Client: What kind of surface does this minibinder cover on its target, an FHA domain-containing protein from Bacteroidales?

The target sequence is: MIAVKCPHCHVGLKVAEGKIPLGITSFKCPKCKEPIPLSLLSEKSNHQEVDSDTILVTPVKTGIGRLTVLPDADTPEQAFPLHEGKVVIGRKSNASQATMPIITADRTMSREHICIEVKKDSKGGYKHFLTDNNSKNHTLYNNSYLENGEVVVLNDNDEIIIGRTVLRFNE

The 67-residue starting binder is: GNKRTEEKIDEDGYPYIIEIDEDKQDITYTFFDLNGEKELVVIIDLADAPGAEEDIIRNFRRHRRRQ

Predicted complex (target, then binder):
Amino acid sequence: MIAVKCPHCHVGLKVAEGKIPLGITSFKCPKCKEPIPLSLLSEKSNHQEVDSDTILVTPVKTGIGRLTVLPDADTPEQAFPLHEGKVVIGRKSNASQATMPIITADRTMSREHICIEVKKDSKGGYKHFLTDNNSKNHTLYNNSYLENGEVVVLNDNDEIIIGRTVLRFNE
Amino acid sequence: GNKRTEEKIDEDGYPYIIEIDEDKQDITYTFFDLNGEKELVVIIDLADAPGAEEDIIRNFRRHRRRQ
């Protein structure tokens, strides 16, 4: 266990160094959600005090991203890990060309409704570019409809509405 | 061309229009408020038509009441 203070909000943290996933360079503070570089752990290993207010953190490797389909009367909860490259999401059908078909009774969702393109960034993470894929009923992103050709970069916890179905994106 | 249009009124007195387009193989529902202004346009595949009118009207009436 390594004790460290968040450089942003100063909360005490306990980090299980033996459980740090390979290939990450930072983790999110559980209180303020700001990134904490792993290099900070090596600077602090021998002299940290811990108290009862210290939060235990198990750093996790953020995957490439995921989409969660929020459940409603027409649609069960579903989760799809994203992968690098183009991912097409839409309503499951016998003839669907979607990479990630959603099981739903929502007739207002197109069979190939949106595209998310996942690309590596220069810092070893990923960026997620959302576009409407010429859907019949358009795509609502953060309370605004995407225009033709508009590309947005998804942030953690963003919500996307396709038809009447809500998707949540997480890093 | 190969379009059919039907004008209807729901149980609450709100007008809506159904347009079936055989060339595009879709159905468009256009919902209006009581002042005659467009509130919502929804398009579905013609293949999904059975039961769609009732489902879409019910969903939109529920949404309107929450507003």

Consultant: Mostly loops, rich in positive charge. The target presents R91, R107, R111, K136 and R164, along with T108 and N137. The binder meets them with its fourth strand, the following loop and a helix. Every structure and every effect on binding here is a computational prediction, not a measurement.

Client: With the starting design as the baseline, is the R62F variant worse at binding?

Consultant: Yes, it is predicted to be far worse. The binder's R62 sits on the helix with no steady target contact, and with phenylalanine there the binder has no reliable placement. The contacts don't explain the drop.

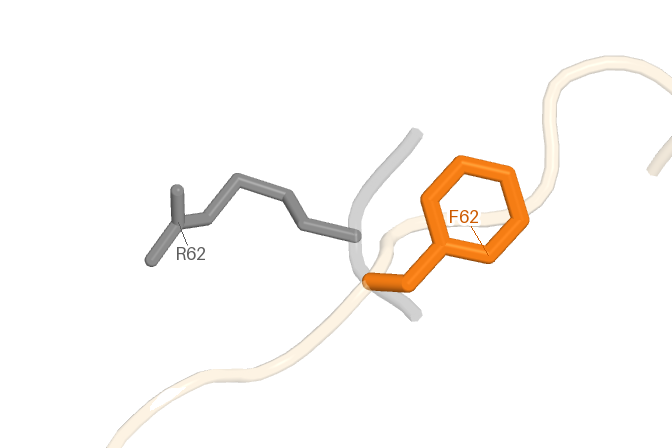
R62F laid onto the earlier design's pose, with the old side chain gray and the new one orange; target residues are blue in close-ups, but none is near enough to draw here. Here and below, any dashes link polar atoms that lie close in one sampled model; only those that persist from model to model count as bonds in the text.

Client: Tighter or looser binding after G51N?

Consultant: Much looser, as modelled. The binder's loop residue G51 only grazes the target's R107, and the asparagine variant finds no convincing fit. Glycine may allow a backbone turn or a close approach that a side chain hinders.

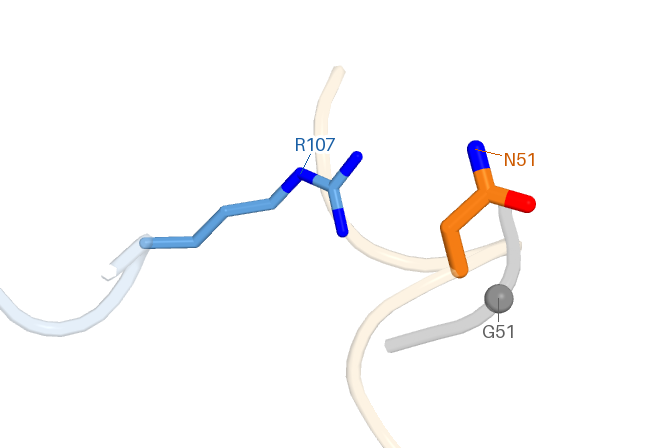
G51N beside the target's R107.

Client: Following D48Q, how does the binder compare with the baseline?

Consultant: It is expected to bind far worse. D48, in the same binder loop, forms a salt bridge with the target's R91, rests against R107 and hydrogen-bonds to it through the backbone. With glutamine, no dependable complex emerges. The side chain is both neutral and longer, and either difference could matter.

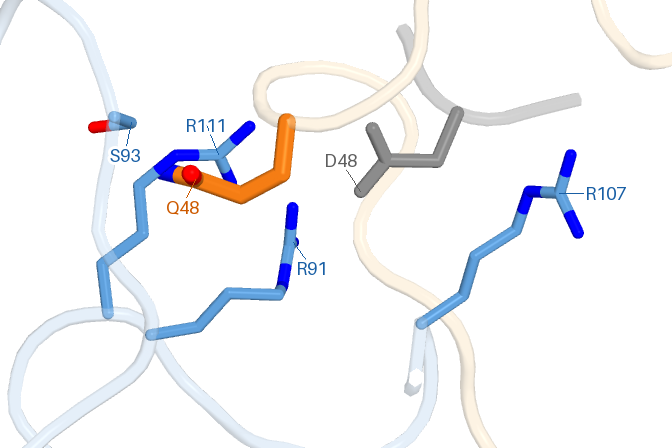
D48Q laid onto the earlier pose, with the target's R91, S93, R107 and R111.

Client: Do D48Y and G51Y together help or hurt?

Consultant: They hurt predicted binding badly, leaving the binder's position uncertain. The salt bridge to the target's R91 loses its acid, and bulky rings enter a loop lying against R107. Crowding is plausible, though neither substitution can be blamed alone.

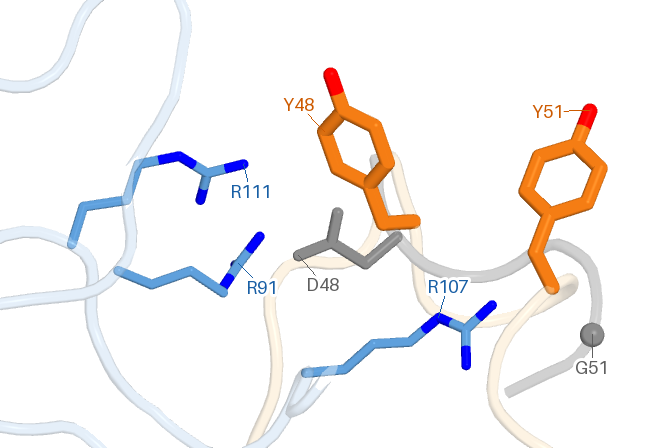
D48Y and G51Y laid onto the earlier pose, near the target's R91, R107 and R111.

Client: Is A47E with I56A an upgrade?

Consultant: Yes, a predicted upgrade. In the binder's loop, A47 has no steady partner, whereas E47 forms a salt bridge with the target's R111. Helix position 56 makes no lasting target contact before or after, but its neighbor D55 now lies against the target's R107 and hydrogen-bonds to its backbone, while also nearing the like-charged D106.

An extra acid suits this basic patch, and a smaller residue at 56 might let the helix settle differently, but their contributions can't be separated. Both enter the baseline.

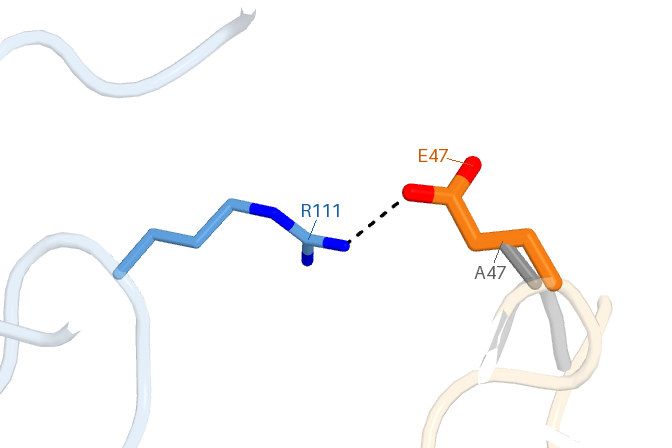
A47E with the target's R111.

Client: Is a design with D48Y and R58Y worse than that new baseline?

Consultant: Yes, far worse by prediction, with no settled binding position. In the baseline, the binder's D48 pairs with the target's R91 and R111. R58, on the binder's helix, pairs with the target's D74 and leans on R164, despite the positive charges nearby. Tyrosines can't keep those salt bridges, which may account for the loss.

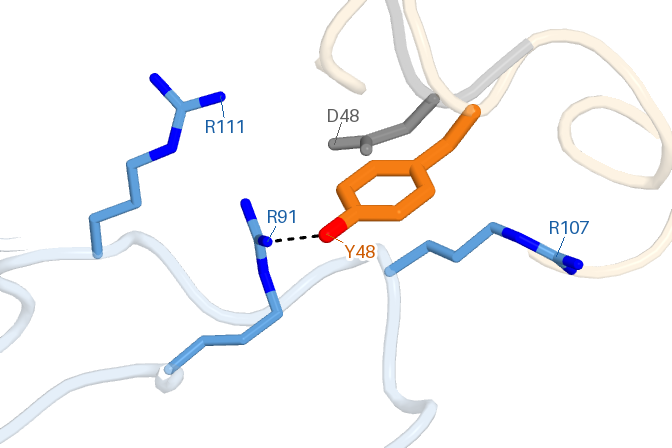
D48Y among the target's R91, R107 and R111.

Client: Tighter or looser with D26I and R58Y?

Consultant: Much looser in the prediction, and no clear arrangement emerges. D26, on the binder's third strand, only brushes the target's K136 in this baseline. That makes losing the bridge from R58 to the target's D74 the more obvious suspect, but this design doesn't isolate it.

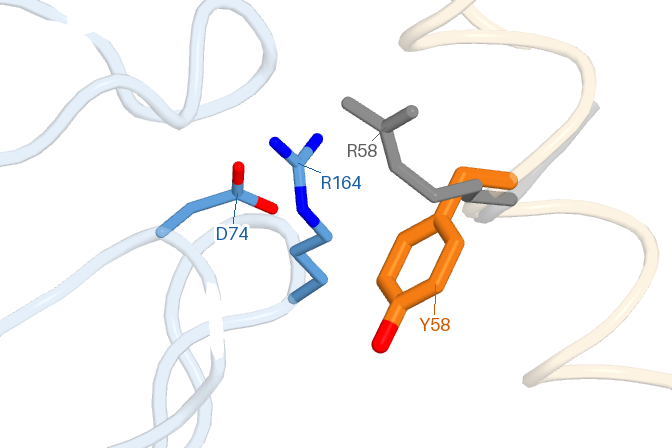
R58Y with the target's D74 and R164.

Client: How does D45W compare with the baseline?

Consultant: Its computed binding is far worse. D45, on the binder's fourth strand, forms salt bridges with the target's R111 and K136 and sits against that lysine. The tryptophan variant can't be placed with confidence, probably because a large neutral ring is a poor replacement for a small acid between positive groups.

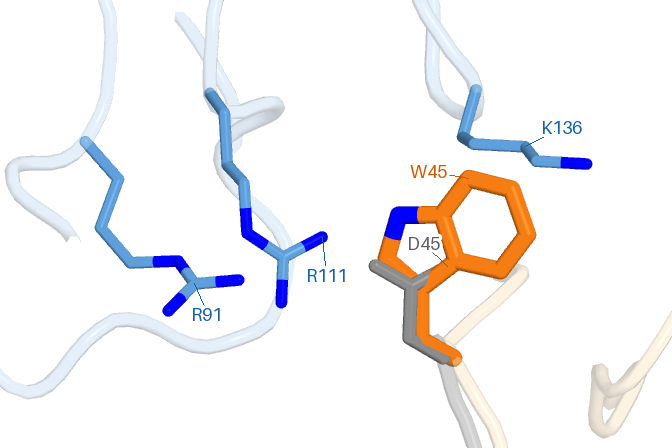
D45W with the target's R91, R111 and K136.

Client: Does D55E help or hurt?

Consultant: It hurts modelled binding greatly. The binder's D55 reaches from the helix to the target's R107 and R164, engaging them through salt bridges and hydrogen bonds involving the backbone. Glutamate keeps the charge, yet gives no reliable complex. I infer that its extra carbon puts the acid out of register with this network.

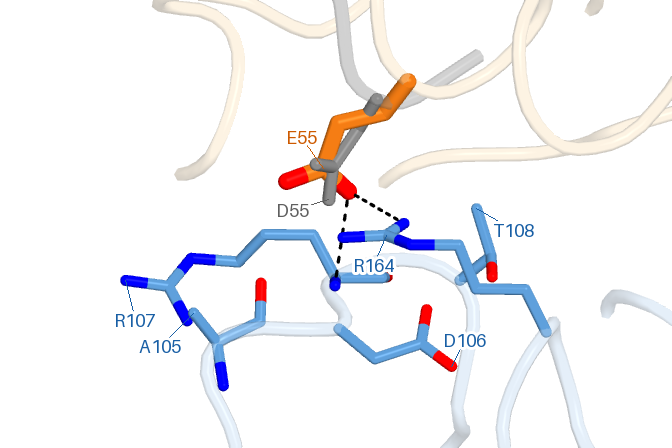
D55E with the target's A105, D106, R107, T108 and R164.

Client: Is I44W with D48E an upgrade?

Consultant: No, a steep predicted downgrade, without a well-defined fit. The binder's I44, on the fourth strand, nestles against the target's R107 and T108, while D48 bridges R91 and R111. Both substitutions enlarge side chains already in contact, so either could disturb the spacing.

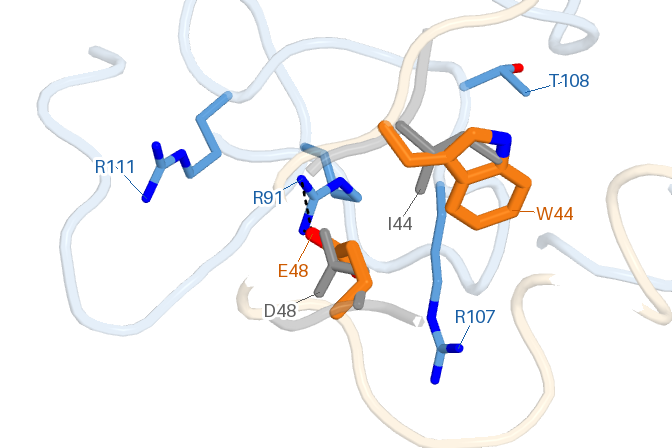
D48E and I44W with the target's R91, R107, T108 and R111.

Client: Is the D48A variant worse at binding than the baseline?

Consultant: Yes, it is predicted to be worse. The binder's A48 keeps the backbone hydrogen bond and packing with the target's R107 but loses the salt bridges. The binder's D45 and E47 pick up the target's R91, while E47 lets go of R111 and the binder's N59 loses its hydrogen bond to R164. This suggests that a small residue preserves the loop's fit, while neighboring acids only partly cover for the missing charge.

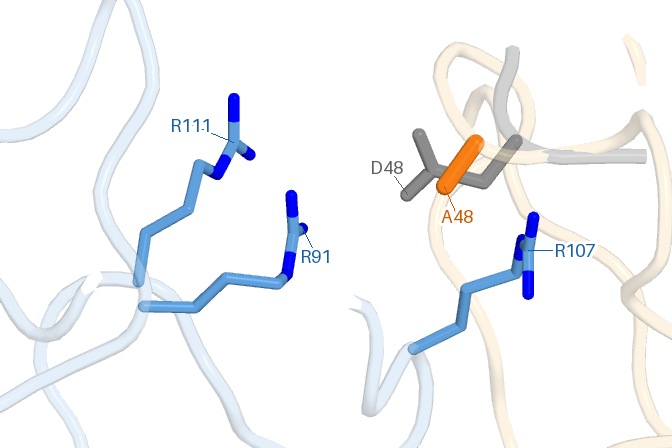
D48A with the target's R91, R107 and R111.

Client: Tighter or looser after I43W and A52D?

Consultant: Far looser, as computed, with no trustworthy placement. The binder's strand residue I43 lies against the target's K136 and makes a backbone hydrogen bond to N137. A52, on the binder's helix, just skims the target's R107. Tryptophan might displace the strand, or aspartate might fit poorly on the helix; the pair leaves that open.

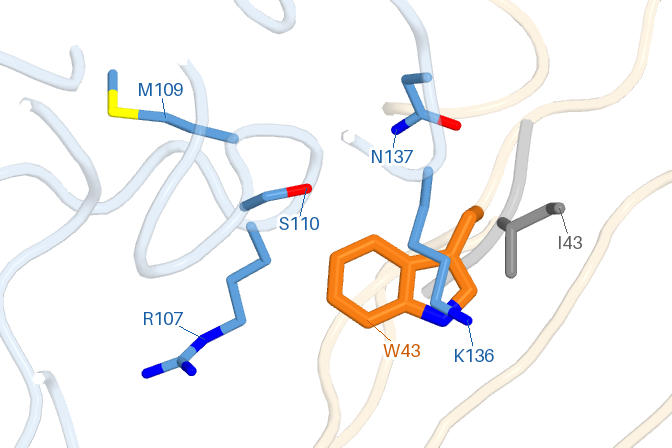
I43W with the target's R107, M109, S110, K136 and N137.

Client: Following I44W alone, how does binding compare?

Consultant: It is expected to be far worse than the baseline's. Isoleucine fits against the target's R107 and T108, whereas tryptophan leaves the binder without a clear docking position, presumably through excess bulk. Since I44W is this damaging alone, its earlier pairing tells us little about D48E.

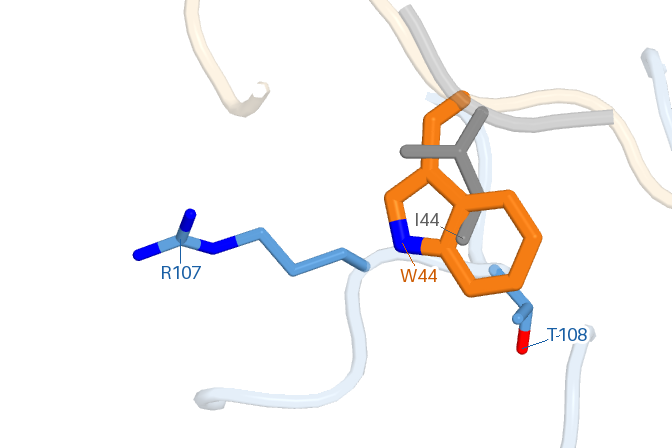
I44W beside the target's R107 and T108.

Client: Does N59E help or hurt?

Consultant: It hurts severely in the prediction. The binder's helix residue N59 touches and hydrogen-bonds to the target's T108 and R164. Glutamate yields no convincing complex, despite that nearby arginine. A longer, charged side chain may be costly to tuck into this spot.

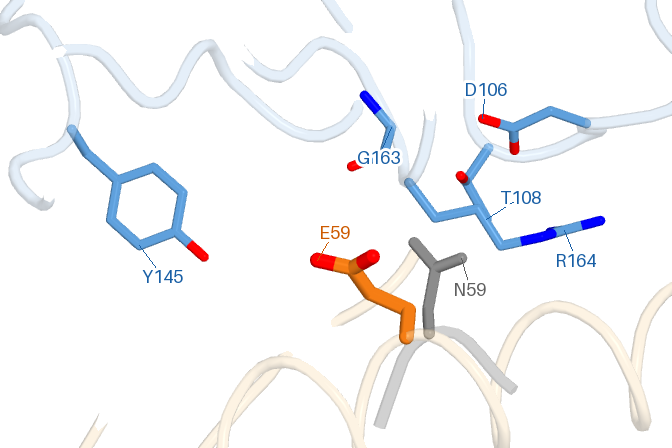
N59E with the target's D106, T108, Y145, G163 and R164.

Client: Is N59L an upgrade?

Consultant: Yes, a modelled upgrade. Leucine gives up the hydrogen bonds but still sits against the target's T108 and R164, suggesting that a neutral side chain of about this size is enough. Elsewhere, the binder's R62 moves its hydrogen bond from the backbone of the target's R164 to that of G163, and the binder's V42 eases off T108. N59L joins the baseline.

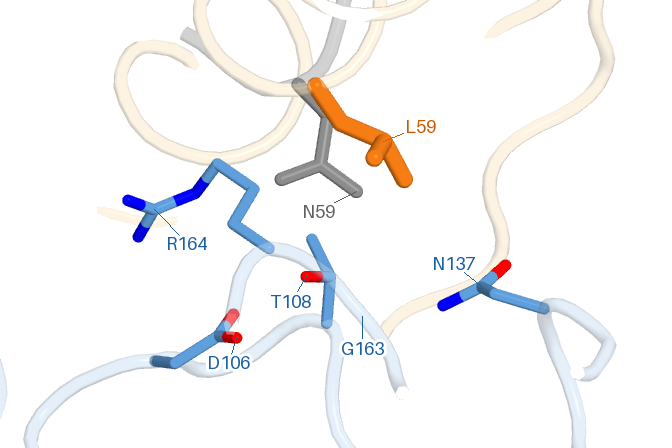
N59L with the target's D106, T108, N137, G163 and R164.

Client: Is the design with V42A and A56L worse than that?

Consultant: Yes, its predicted binding is far worse. Before and after, binder position 42 only grazes the target's T108 and N137, and position 56 grazes T108. However, the whole binder shifts. Its D45 loses the bridge to the target's R111, and its D48 stops resting on R107.

New contacts appear, including salt bridges from the binder's D26 and R62 to the target's K136 and D74 respectively, but apparently don't compensate. One or both substitutions may alter how strand and helix sit together.

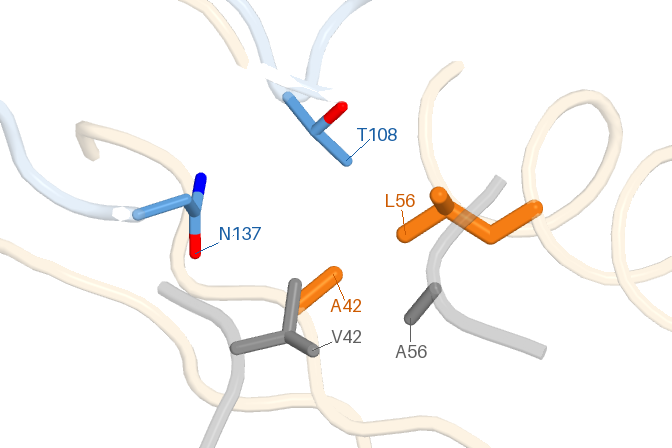
V42A and A56L with the target's T108 and N137.

Client: Tighter or looser with R62F on the current baseline?

Consultant: Tighter, by prediction. The binder trades arginine's hydrogen bond to the target's G163 backbone for a ring lying against I161 and R164. Farther along the helix, the binder's R66 gains a salt bridge with the target's E159 and also contacts I161. R62F is carried forward.

The same substitution fares far worse in the starting design, which lacks A47E, I56A and N59L. Some of those changes probably position the helix so that the ring can reach this nonpolar surface.

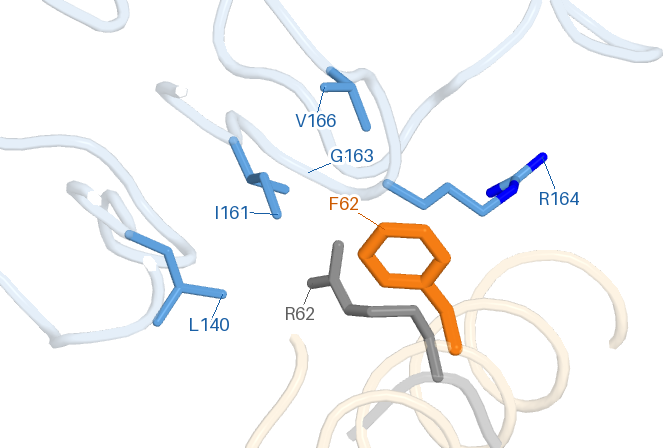
R62F with the target's L140, I161, G163, R164 and V166.

Client: Following P15K and L59N, how does the binder compare with the baseline?

Consultant: It is predicted to bind better, and both substitutions stay. Position 15, on the binder's second strand, has no steady target contact as either residue. The restored N59 hydrogen-bonds to the target's T108 and stays against it, giving up leucine's contacts with N137 and R164. The binder's V42 returns to T108, its F62 reaches the target's V166, and its H63 hydrogen-bonds to the G163 backbone.

Asparagine may suit the helix better once F62 is present, or P15K may act indirectly. Neither can take the credit alone.

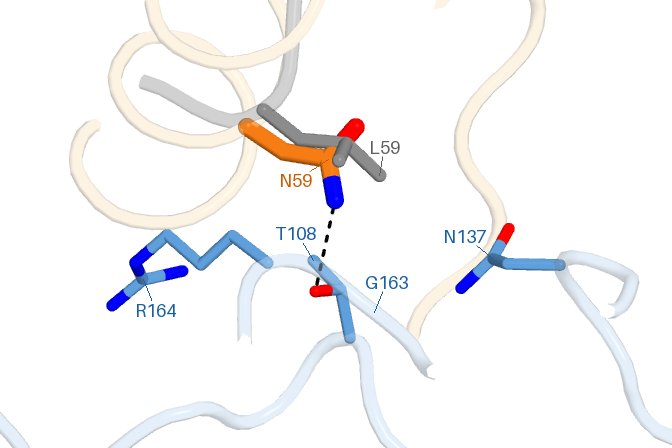
L59N with the target's T108, N137, G163 and R164.

Client: Which design ranks best overall?

Consultant: That one, with predicted binding far better than the starting design's. It differs by P15K, A47E, I56A and R62F, with position 59 back at asparagine.

Its sequence is: GNKRTEEKIDEDGYKYIIEIDEDKQDITYTFFDLNGEKELVVIIDLEDAPGAEEDAIRNFRFHRRRQ

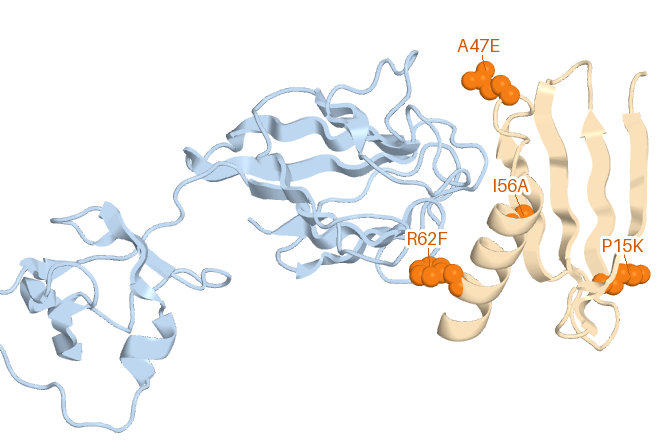
The whole final complex, with the target pale blue, the binder pale orange and the side chains that differ from the start as orange spheres.

Client: What does this target want from a binder?

Consultant: The predictions favor well-placed acids facing its basic loops. The binder's D45, E47 and D48 serve the patch formed by the target's R91, R111 and K136. The binder's D55 serves R107 and R164, and even glutamate is disfavored there. On the binder's strand, medium-sized nonpolar residues, V42, I43 and I44, cover the target's T108 and K136.

Along the binder's helix, the favored design has R58 facing the target's D74 and a neutral residue at 59 against T108, with asparagine and leucine both accommodated. In this setting, though not in the starting one, F62 suits the target's I161 and V166, with the binder's R66 reaching E159.

The predictions argue against tryptophan at binder positions 44 or 45, removing the acid at 48, and glutamate at 59. They favor keeping G51 and, less certainly because the evidence comes from paired substitutions, a small residue at 56. Matching the target's charge appears to pay only when the side chain's size and reach also fit.